# Reading an antibody interface on a DUF433 protein, mutation by mutation

The surface covered by this antibody Fv was a patchwork of helices and loops on a DUF433 domain-containing protein from the Bacteroidota/Chlorobiota group. One helical stretch presented a cluster of acidic side chains. The rest of the site mixed nonpolar and aromatic residues with polar ones, including a loop arginine and a helical aspartate.

Target sequence: MNYGAINIDYETMGGTPVFTGTRVPIQTLFDYIEGGDDLNEFLDDYPTVLKEVAIQVLEMAKKTLTNEKMLYENFAG

Starting heavy-chain and light-chain variable domains: VH: QVQLVQSGAEVKKPGASVKVSCKASGYTFTDFDIHWVRQAPGQGLEWMGYIRPESGRTKYNEKFRGKATMTSDTSASTAYMELSSLRSDDTAVYYCARQDLERDVMDYWGQGTTVTVSS VL: DIVMTQSPSTLSASVGDRVTITCKASQDIHFLLAWYQQKPGKAPKLLISDISSLQSGVPSRFSGSGSGTEFTLTISSLQPDDFATYFCQQYYKPPSTFGQGTKLEIK

The predicted pose of the binder on its target:
Amino acid sequence: MNYGAINIDYETMGGTPVFTGTRVPIQTLFDYIEGGDDLNEFLDDYPTVLKEVAIQVLEMAKKTLTNEKMLYENFAG
Amino acid sequence: QVQLVQSGAEVKKPGASVKVSCKASGYTFTDFDIHWVRQAPGQGLEWMGYIRPESGRTKYNEKFRGKATMTSDTSASTAYMELSSLRSDDTAVYYCARQDLERDVMDYWGQGTTVTVSS
Amino acid sequence: DIVMTQSPSTLSASVGDRVTITCKASQDIHFLLAWYQQKPGKAPKLLISDISSLQSGVPSRFSGSGSGTEFTLTISSLQPDDFATYFCQQYYKPPSTFGQGTKLEIK
């Protein structure tokens, strides 16, 4: 399955969401940021990930987290 | 055919330094990262870090930061690793290996360089 | 750092045996697991990447499986050339780390 900047392939990568066109997990970007590293350090370590694609993933997360309806539907408790 | 040929064995005294070379052939040297892996006698494999010859970028395992310095000479298709302030526990075999950036694995390895540090 | 733990440390087996080596990760490494073979005095040789993808030229009696935190290398019918030490490696998160190795010996 392909979600623009995110690809999921159950056959070869066990359903791990990756940056489209790469074998790099989406989680790796967030692990870098949460560990105190910046986007450029991530991109330097994973040169198959295009900056534009990484920014698109961050935009997808931003749109979800800044939308009241989506926050309510996914995190309300 | 891809080949990594390392410099020969070294015997050093504590406090000295050593520079190990890794000459690449059979591929475009600047298209792949060179990793260094150490294996102490009777022990497993330990990742030390890498150099990206295209840019000079390095990344070190924190354990070896300040001990190891990785450089490259693109005109000679050769990577280098220098170990400083040698101690007896630096005695090991040191491997270079090429990283396939798309598969993110070390597909071709040098033959290894034995460094022996004894007083 | 992600700790890779192999079991057993030493395995004795005979030609023709089916053998299994296990590697456990201290956290989820997804599919980013490789297996290497090393013979005495030689550099490691890549056998398998991404859990189960055989490197070109590796005999089909080698296979890999697992997910997440637990992985296995299987040799379906052991040959004389297979007596060696085997290492798993995670390449999900720097620093890349290896298991301590499994020595496969002739019984």
């Amino acid at each position: 399955m392909n979600y623009g900047a995110i690809n999921i392939d159950y056959e070869t990568m066990g359903g791990t969401p990756v940056f489209t066109g790469t074998r790099v997990p989406i989680q790796t970007l967030f692990d870098y940021i949460e560990g105190g590293d910046d986007l450029n350090e991530f991109l330097d370590d994973y040169p198959t990930v295009l900056k534009e694609v990484a920014i698109q993933v961050l935009e997808m997360a931003k749109k979800t987290l800044t939308n009241e309806k989506m926050l309510y539907e996914n995190f309300a408790g | 055919q891809v080949q990594l040929v390392q410099s020969g064995a070294e015997v050093k005294k504590p406090g000295a330094s050593v520079k190990v070379s890794c000459k690449a052939s059979g591929y475009t040297f600047t298209d792949f990262d060179i990793h260094w892996v150490r294996q102490a006698p009777g022990q497993g494999l330990e990742w030390m870090g890498y150099i990206r010859p295209e840019s000079g970028r390095t990344k070190y395992n924190e354990k070896f930061r300040g001990k190891a310095t990785m450089t490259s000479d693109t005109s000679a298709s050769t990577a280098y690793m220098e170990l400083s302030s040698l101690r007896s526990d630096d005695t090991a075999v040191y491997y270079c290996a090429r990283q396939d950036l798309e598969r993110d694995v070390m597909d071709y390895w040098g033959q290894g360089t034995t460094v022996t540090v004894s007083s | 750092d992600i700790v890779m733990t192999q079991s057993p440390s030493t395995l004795s087996a005979s030609v023709g045996d089916r053998v299994t080596i296990t590697c456990k990760a201290s956290q989820d490494i997804h599919f980013l697991l490789a297996w290497y073979q090393q013979k005495p005095g030689k550099a490691p040789k890549l056998l398998i990447s991404d859990i189960s993808s055989l490197q070109s030229g590796v005999p089909s009696r080698f296979s890999g499986s697992g997910s997440g935190t637990e992985f296995t290398l299987t040799i379906s019918s052991l040959q004389p050339d297979d007596f060696a030490t085997y290492f798993c490696q995670q390449y999900y998160k720097p620093p890349s780390t290896f298991g301590q190795g499994t020595k496969l010996e002739i019984k």

Residues are numbered sequentially along each chain, not by an antibody scheme. In the starting design, heavy-chain Y50, R52, R57 and K59, all in CDR-H2, faced the acidic cluster of target E41, D44 and D45. Light-chain CDR-L1 lay over target M13, T16, V18 and P25, light-chain D50 paired with target R23, and light-chain Y92 reached target D31 and Y46.

All structures and binding effects described here came from computation, not from experiment. Each round compared one mutation with the parent sequence, meaning the best design up to that point.

## Round 1: heavy-chain K59N

Heavy-chain K59N, in CDR-H2, was expected to hurt binding, and the parent sequence stayed as it was. The lysine had formed salt bridges with target E41 and D45 while resting against the latter. The variant could not be placed reliably on the target, so its contacts were unknown. Asparagine is shorter and uncharged, and probably made a poor substitute beside an acidic patch.

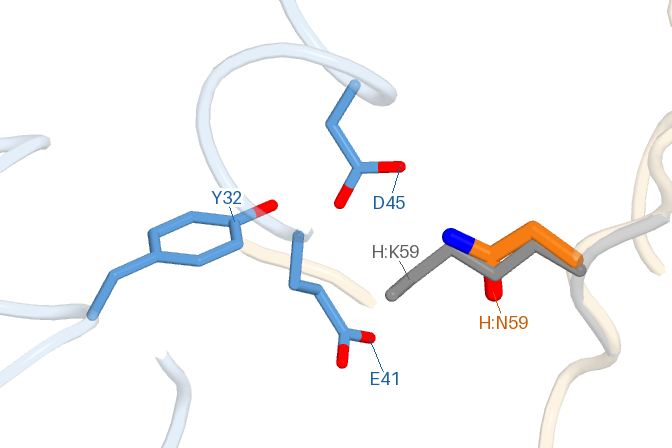
Heavy-chain K59N, overlaid on the parent's pose near target Y32, E41 and D45, with the old side chain in gray, the new one in orange and target residues in blue. Here and below, any dashes link polar atoms that lie close in one sampled model; the text follows the consensus of the predictions, so the two can differ.

## Round 2: light-chain K93L

With light-chain K93L, in CDR-L3, the modelled interface improved. The lysine had made no lasting contact, whereas leucine settled against target D31 and Y32. Neighbouring light-chain Y92 also gained contact with target T28. The likely benefit was that a flexible, charged side chain gave way to a compact nonpolar one able to cover part of the helix and its tyrosine. The mutation was carried forward.

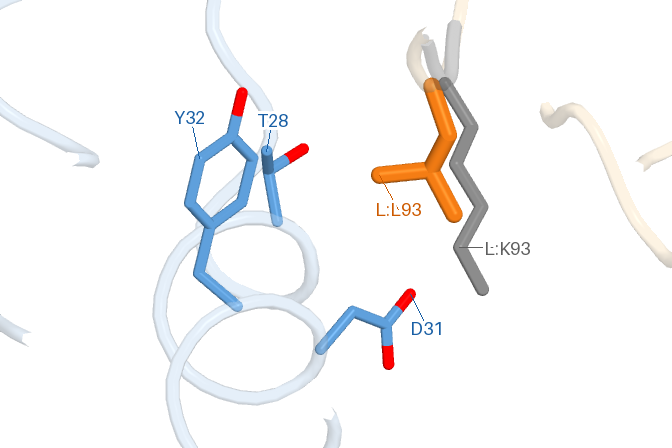
Light-chain K93L beside target T28, D31 and Y32.

## Round 3: heavy-chain R103W

The CDR-H3 mutation heavy-chain R103W was expected to help, and it joined the parent sequence. The original arginine had only grazed target R23, another positive residue. Tryptophan lay against R23, and its backbone made a hydrogen bond to it, although light-chain F31 lost contact with target V18. An aromatic ring offers arginine a broad, flat partner, so better packing and relief of charge repulsion may both have contributed.

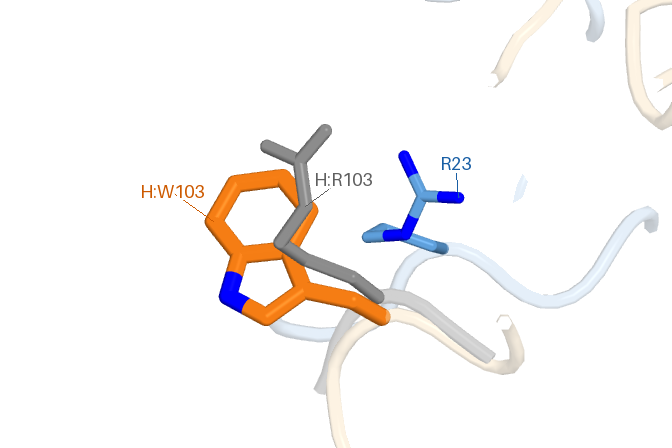
Heavy-chain R103W with target R23.

## Round 4: heavy-chain L101P

Heavy-chain L101P, also in CDR-H3, left predicted binding about the same and was not kept. Leucine had brushed target P47 and T48, and proline brushed only P47. Proline restricts the backbone, but the loop apparently tolerated it, and there had been little contact to lose.

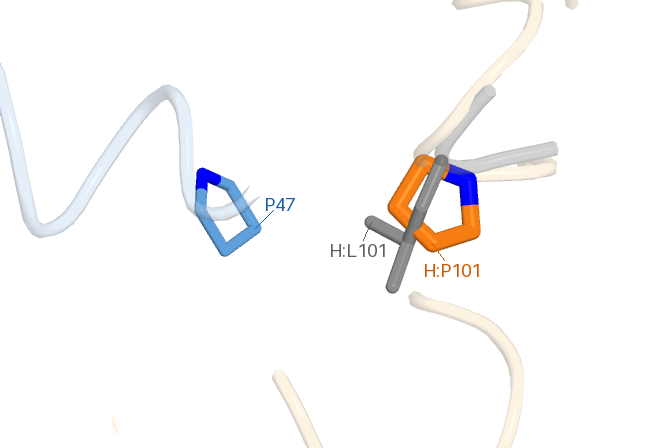
Heavy-chain L101P near target P47.

## Round 5: heavy-chain R52Y

The variant carrying heavy-chain R52Y was expected to be a much weaker binder and was set aside. From CDR-H2, arginine had donated a hydrogen bond to the backbone of target D44 and leaned on target P47. Tyrosine held no consistent contact with the target. Its rigid ring presumably could not follow the arginine's path, and the exchange also removed a positive charge near the acidic cluster.

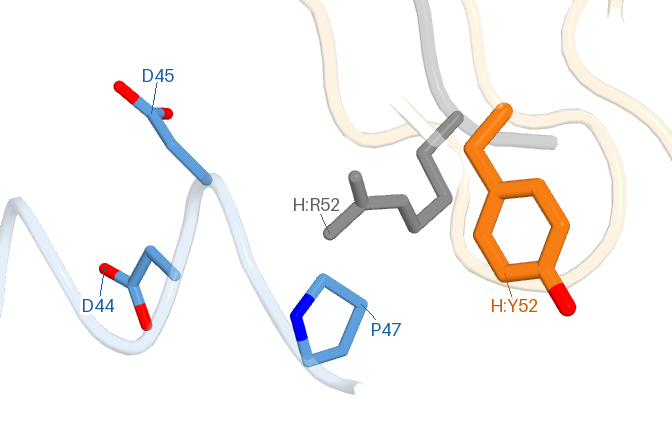
Heavy-chain R52Y alongside target D44, D45 and P47.

## Round 6: light-chain Y92M

The modelled interface deteriorated with light-chain Y92M, so tyrosine stayed at this CDR-L3 position. It had packed against target P25 and T28 and formed a hydrogen bond with target D31. Methionine preserved only the hydrogen bond from its own backbone to target Y46, which needs no particular side chain. Nonpolar bulk alone seemed unable to replace a ring tipped with a hydroxyl group.

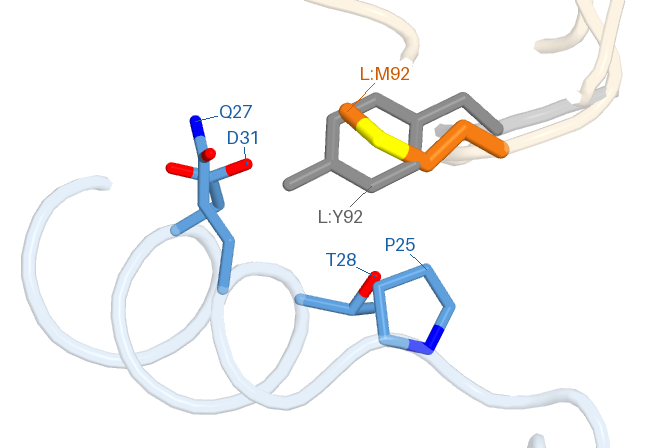
Light-chain Y92M among target P25, Q27, T28 and D31.

## Round 7: heavy-chain D104M

Heavy-chain D104M, in CDR-H3, was expected to give a stronger binder. Aspartate had found no stable partner, while methionine fitted against target R23, V24 and Y46. Elsewhere, light-chain F31 regained target V18, and the backbones of heavy-chain E102 and W103 lost their hydrogen bonds to target R23.

The new packing apparently outweighed those losses. An aspartate near an arginine can look attractive on paper, but it is costly to shield from water without a salt bridge, and a flexible nonpolar side chain probably suited the valine and tyrosine better. This mutation entered the parent sequence alongside light-chain K93L and heavy-chain R103W.

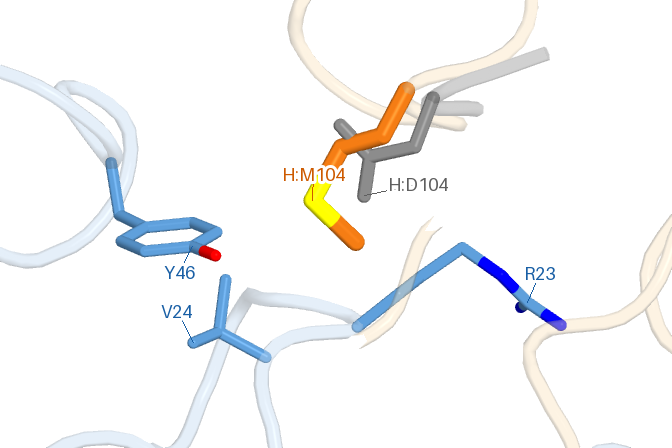
Heavy-chain D104M with target R23, V24 and Y46.

## Round 8: light-chain Y92R

Light-chain Y92R was expected to hurt binding badly and was not adopted. Arginine formed a salt bridge with target D31 and kept the backbone hydrogen bond to target Y46, but the tyrosine's contacts with target P25 and T28 disappeared. A new charge pair evidently did not repay the lost packing. Methionine had lost the same packing with a milder penalty, so placing a charge in the ring's space may have carried an extra cost.

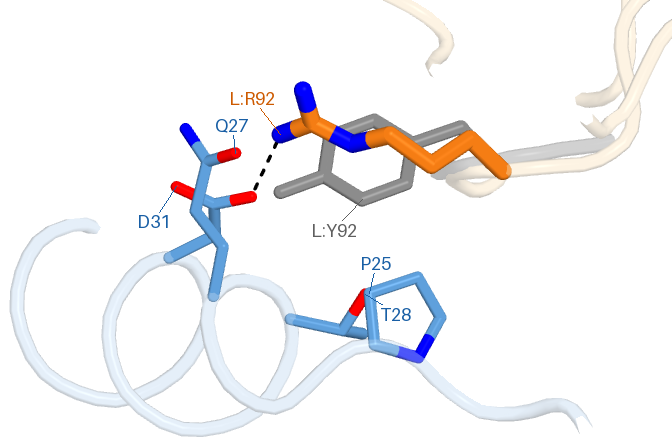
Light-chain Y92R beside target P25, Q27, T28 and D31.

## Round 9: light-chain F31V

A weaker binder was expected from light-chain F31V, in CDR-L1, and the parent sequence kept its phenylalanine. That ring had spanned target M13, T16, V18 and R23, of which valine reached only M13. Light-chain Y92 gained a hydrogen bond to the backbone of target T28, but this did not compensate. Valine was probably too small to cover the patch.

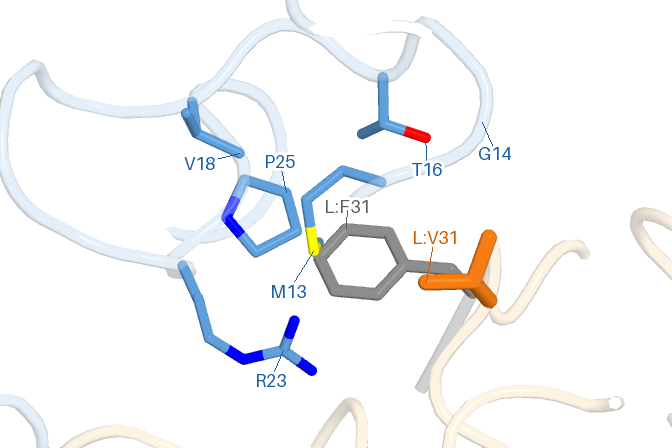
Light-chain F31V with target M13, G14, T16, V18, R23 and P25.

## Round 10: light-chain D50S

Predicted binding hardly moved with light-chain D50S, in CDR-L2, and the aspartate was retained. Its salt bridge with target R23 became a hydrogen bond from serine. This suggested that a neutral polar partner could serve about as well here, perhaps because serine gives up its surrounding water more cheaply than a carboxylate does.

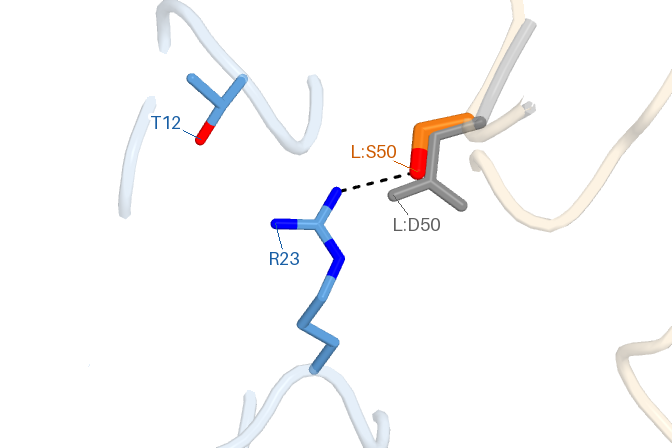
Light-chain D50S near target T12 and R23.

## Round 11: heavy-chain K59R

Heavy-chain K59R made the modelled interface deteriorate, and it was dropped. Lysine had bridged to both target E41 and D45. Arginine kept the packing and salt bridge at D45 but no longer engaged E41. Together with the asparagine result, this implied that positive charge was only part of the requirement, and that lysine's compact tip fitted between these acids better than arginine's broad one.

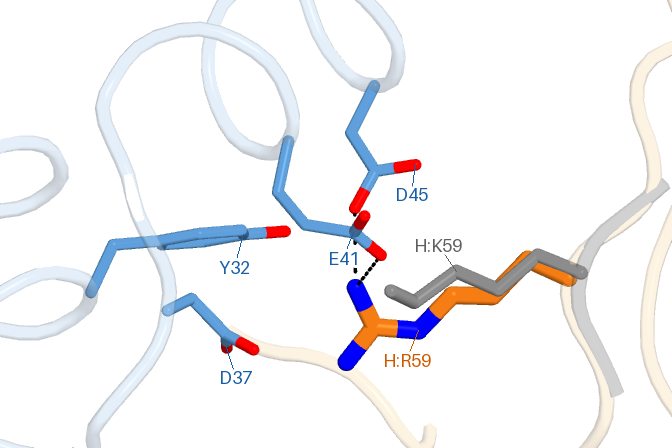
Heavy-chain K59R alongside target Y32, D37, E41 and D45.

## Round 12: light-chain F31W

Light-chain F31W was expected to hurt, leaving the parent sequence unchanged. Tryptophan touched target M13, T16, V18 and R23, as phenylalanine had, and added target P25. Light-chain Y92 again gained a hydrogen bond to the backbone of target T28. These contacts did not explain the decline. Since both a smaller and a larger side chain fared worse, the patch may have favored something close to phenylalanine in size and shape.

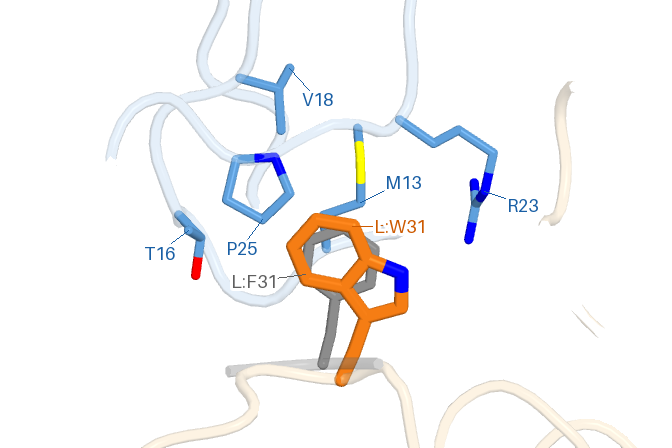
Light-chain F31W among target M13, T16, V18, R23 and P25.

## Round 13: heavy-chain W103Y

Heavy-chain W103Y was expected to make little difference, so tryptophan remained. Tyrosine rested against target R23 just as the larger ring had. Given the earlier gain over arginine, the position seemed to favor an uncharged aromatic face without demanding a particular one.

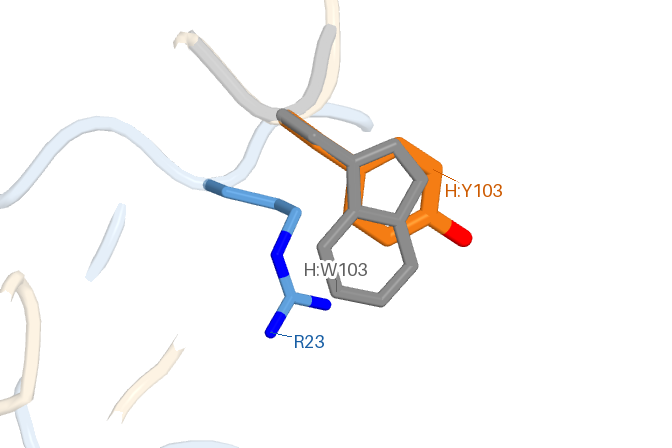
Heavy-chain W103Y next to target R23.

## Round 14: light-chain H30M

With light-chain H30M, in CDR-L1, the modelled interface held roughly level, and the mutation was not taken up. Histidine had touched target T16 and formed a hydrogen bond with target Q27. Methionine gave up that bond and lay along target T16, P25 and Q27. Wider packing plausibly balanced the lost polar contact.

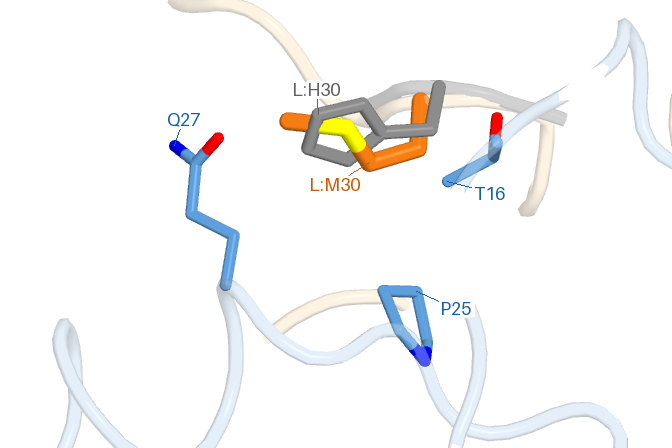
Light-chain H30M with target T16, P25 and Q27.

## Round 15: light-chain Y92T

The light-chain Y92T variant was expected to be a weaker binder and did not replace the parent sequence. Threonine kept the backbone hydrogen bond to target Y46 but lost the tyrosine's contacts with target P25, T28 and D31. Added packing between light-chain H30 and target Q27 did not make up the difference. Threonine also carries a hydroxyl, but presumably too close to the backbone to reach the same partner.

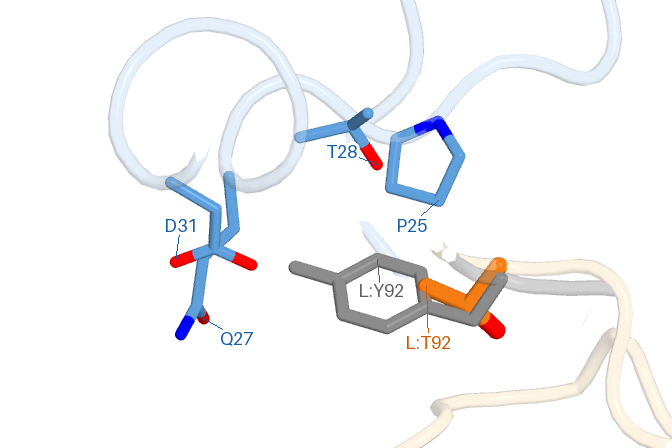
Light-chain Y92T near target P25, Q27, T28 and D31.

## The resulting design

The best design in the series carried light-chain K93L + heavy-chain R103W + heavy-chain D104M. It was expected to be a much stronger binder than the starting design, and its interface was predicted with confidence.

Final sequences: VH: QVQLVQSGAEVKKPGASVKVSCKASGYTFTDFDIHWVRQAPGQGLEWMGYIRPESGRTKYNEKFRGKATMTSDTSASTAYMELSSLRSDDTAVYYCARQDLEWMVMDYWGQGTTVTVSS VL: DIVMTQSPSTLSASVGDRVTITCKASQDIHFLLAWYQQKPGKAPKLLISDISSLQSGVPSRFSGSGSGTEFTLTISSLQPDDFATYFCQQYYLPPSTFGQGTKLEIK

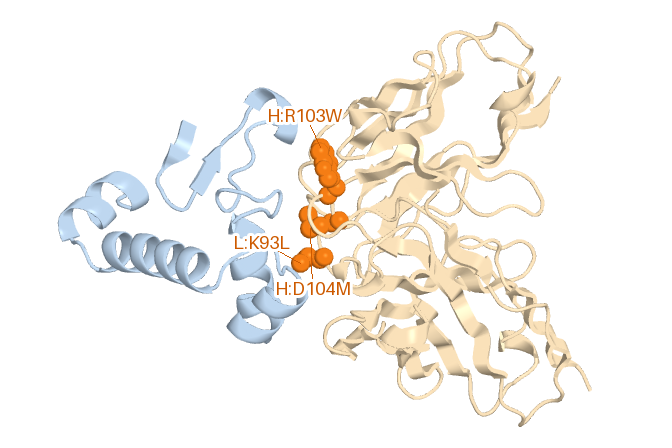
The whole final complex, with the target in pale blue, the binder in pale orange and the side chains that differ from the start as orange spheres.

## What this target wants from a binder

At the acidic cluster of target E41, D44 and D45, the predictions favored a positively charged CDR-H2, specifically arginine at heavy-chain 52 and lysine at heavy-chain 59. Heavy-chain Y50 and R57 also engaged this cluster but were never varied. On the mixed surface, they favored phenylalanine at light-chain 31, covering target M13, T16, V18 and R23, and tyrosine at light-chain 92, combining packing against target P25 and T28 with a hydrogen bond to target D31.

The predicted gains all came from replacing charged side chains that made little contact with uncharged ones that packed: leucine at light-chain 93 against target D31 and Y32, an aromatic ring at heavy-chain 103 against target R23, and methionine at heavy-chain 104 against target R23, V24 and Y46. Heavy-chain 101 and light-chain 30 and 50 each tolerated the one alternative tried.

The predictions argued most strongly against tyrosine at heavy-chain 52 and arginine at light-chain 92. They also disfavored the other replacements of light-chain Y92, a smaller or larger side chain at light-chain 31, and even a charge-preserving swap at heavy-chain 59. Where a side chain already fitted, the modelled interface favored keeping its shape as well as its chemistry.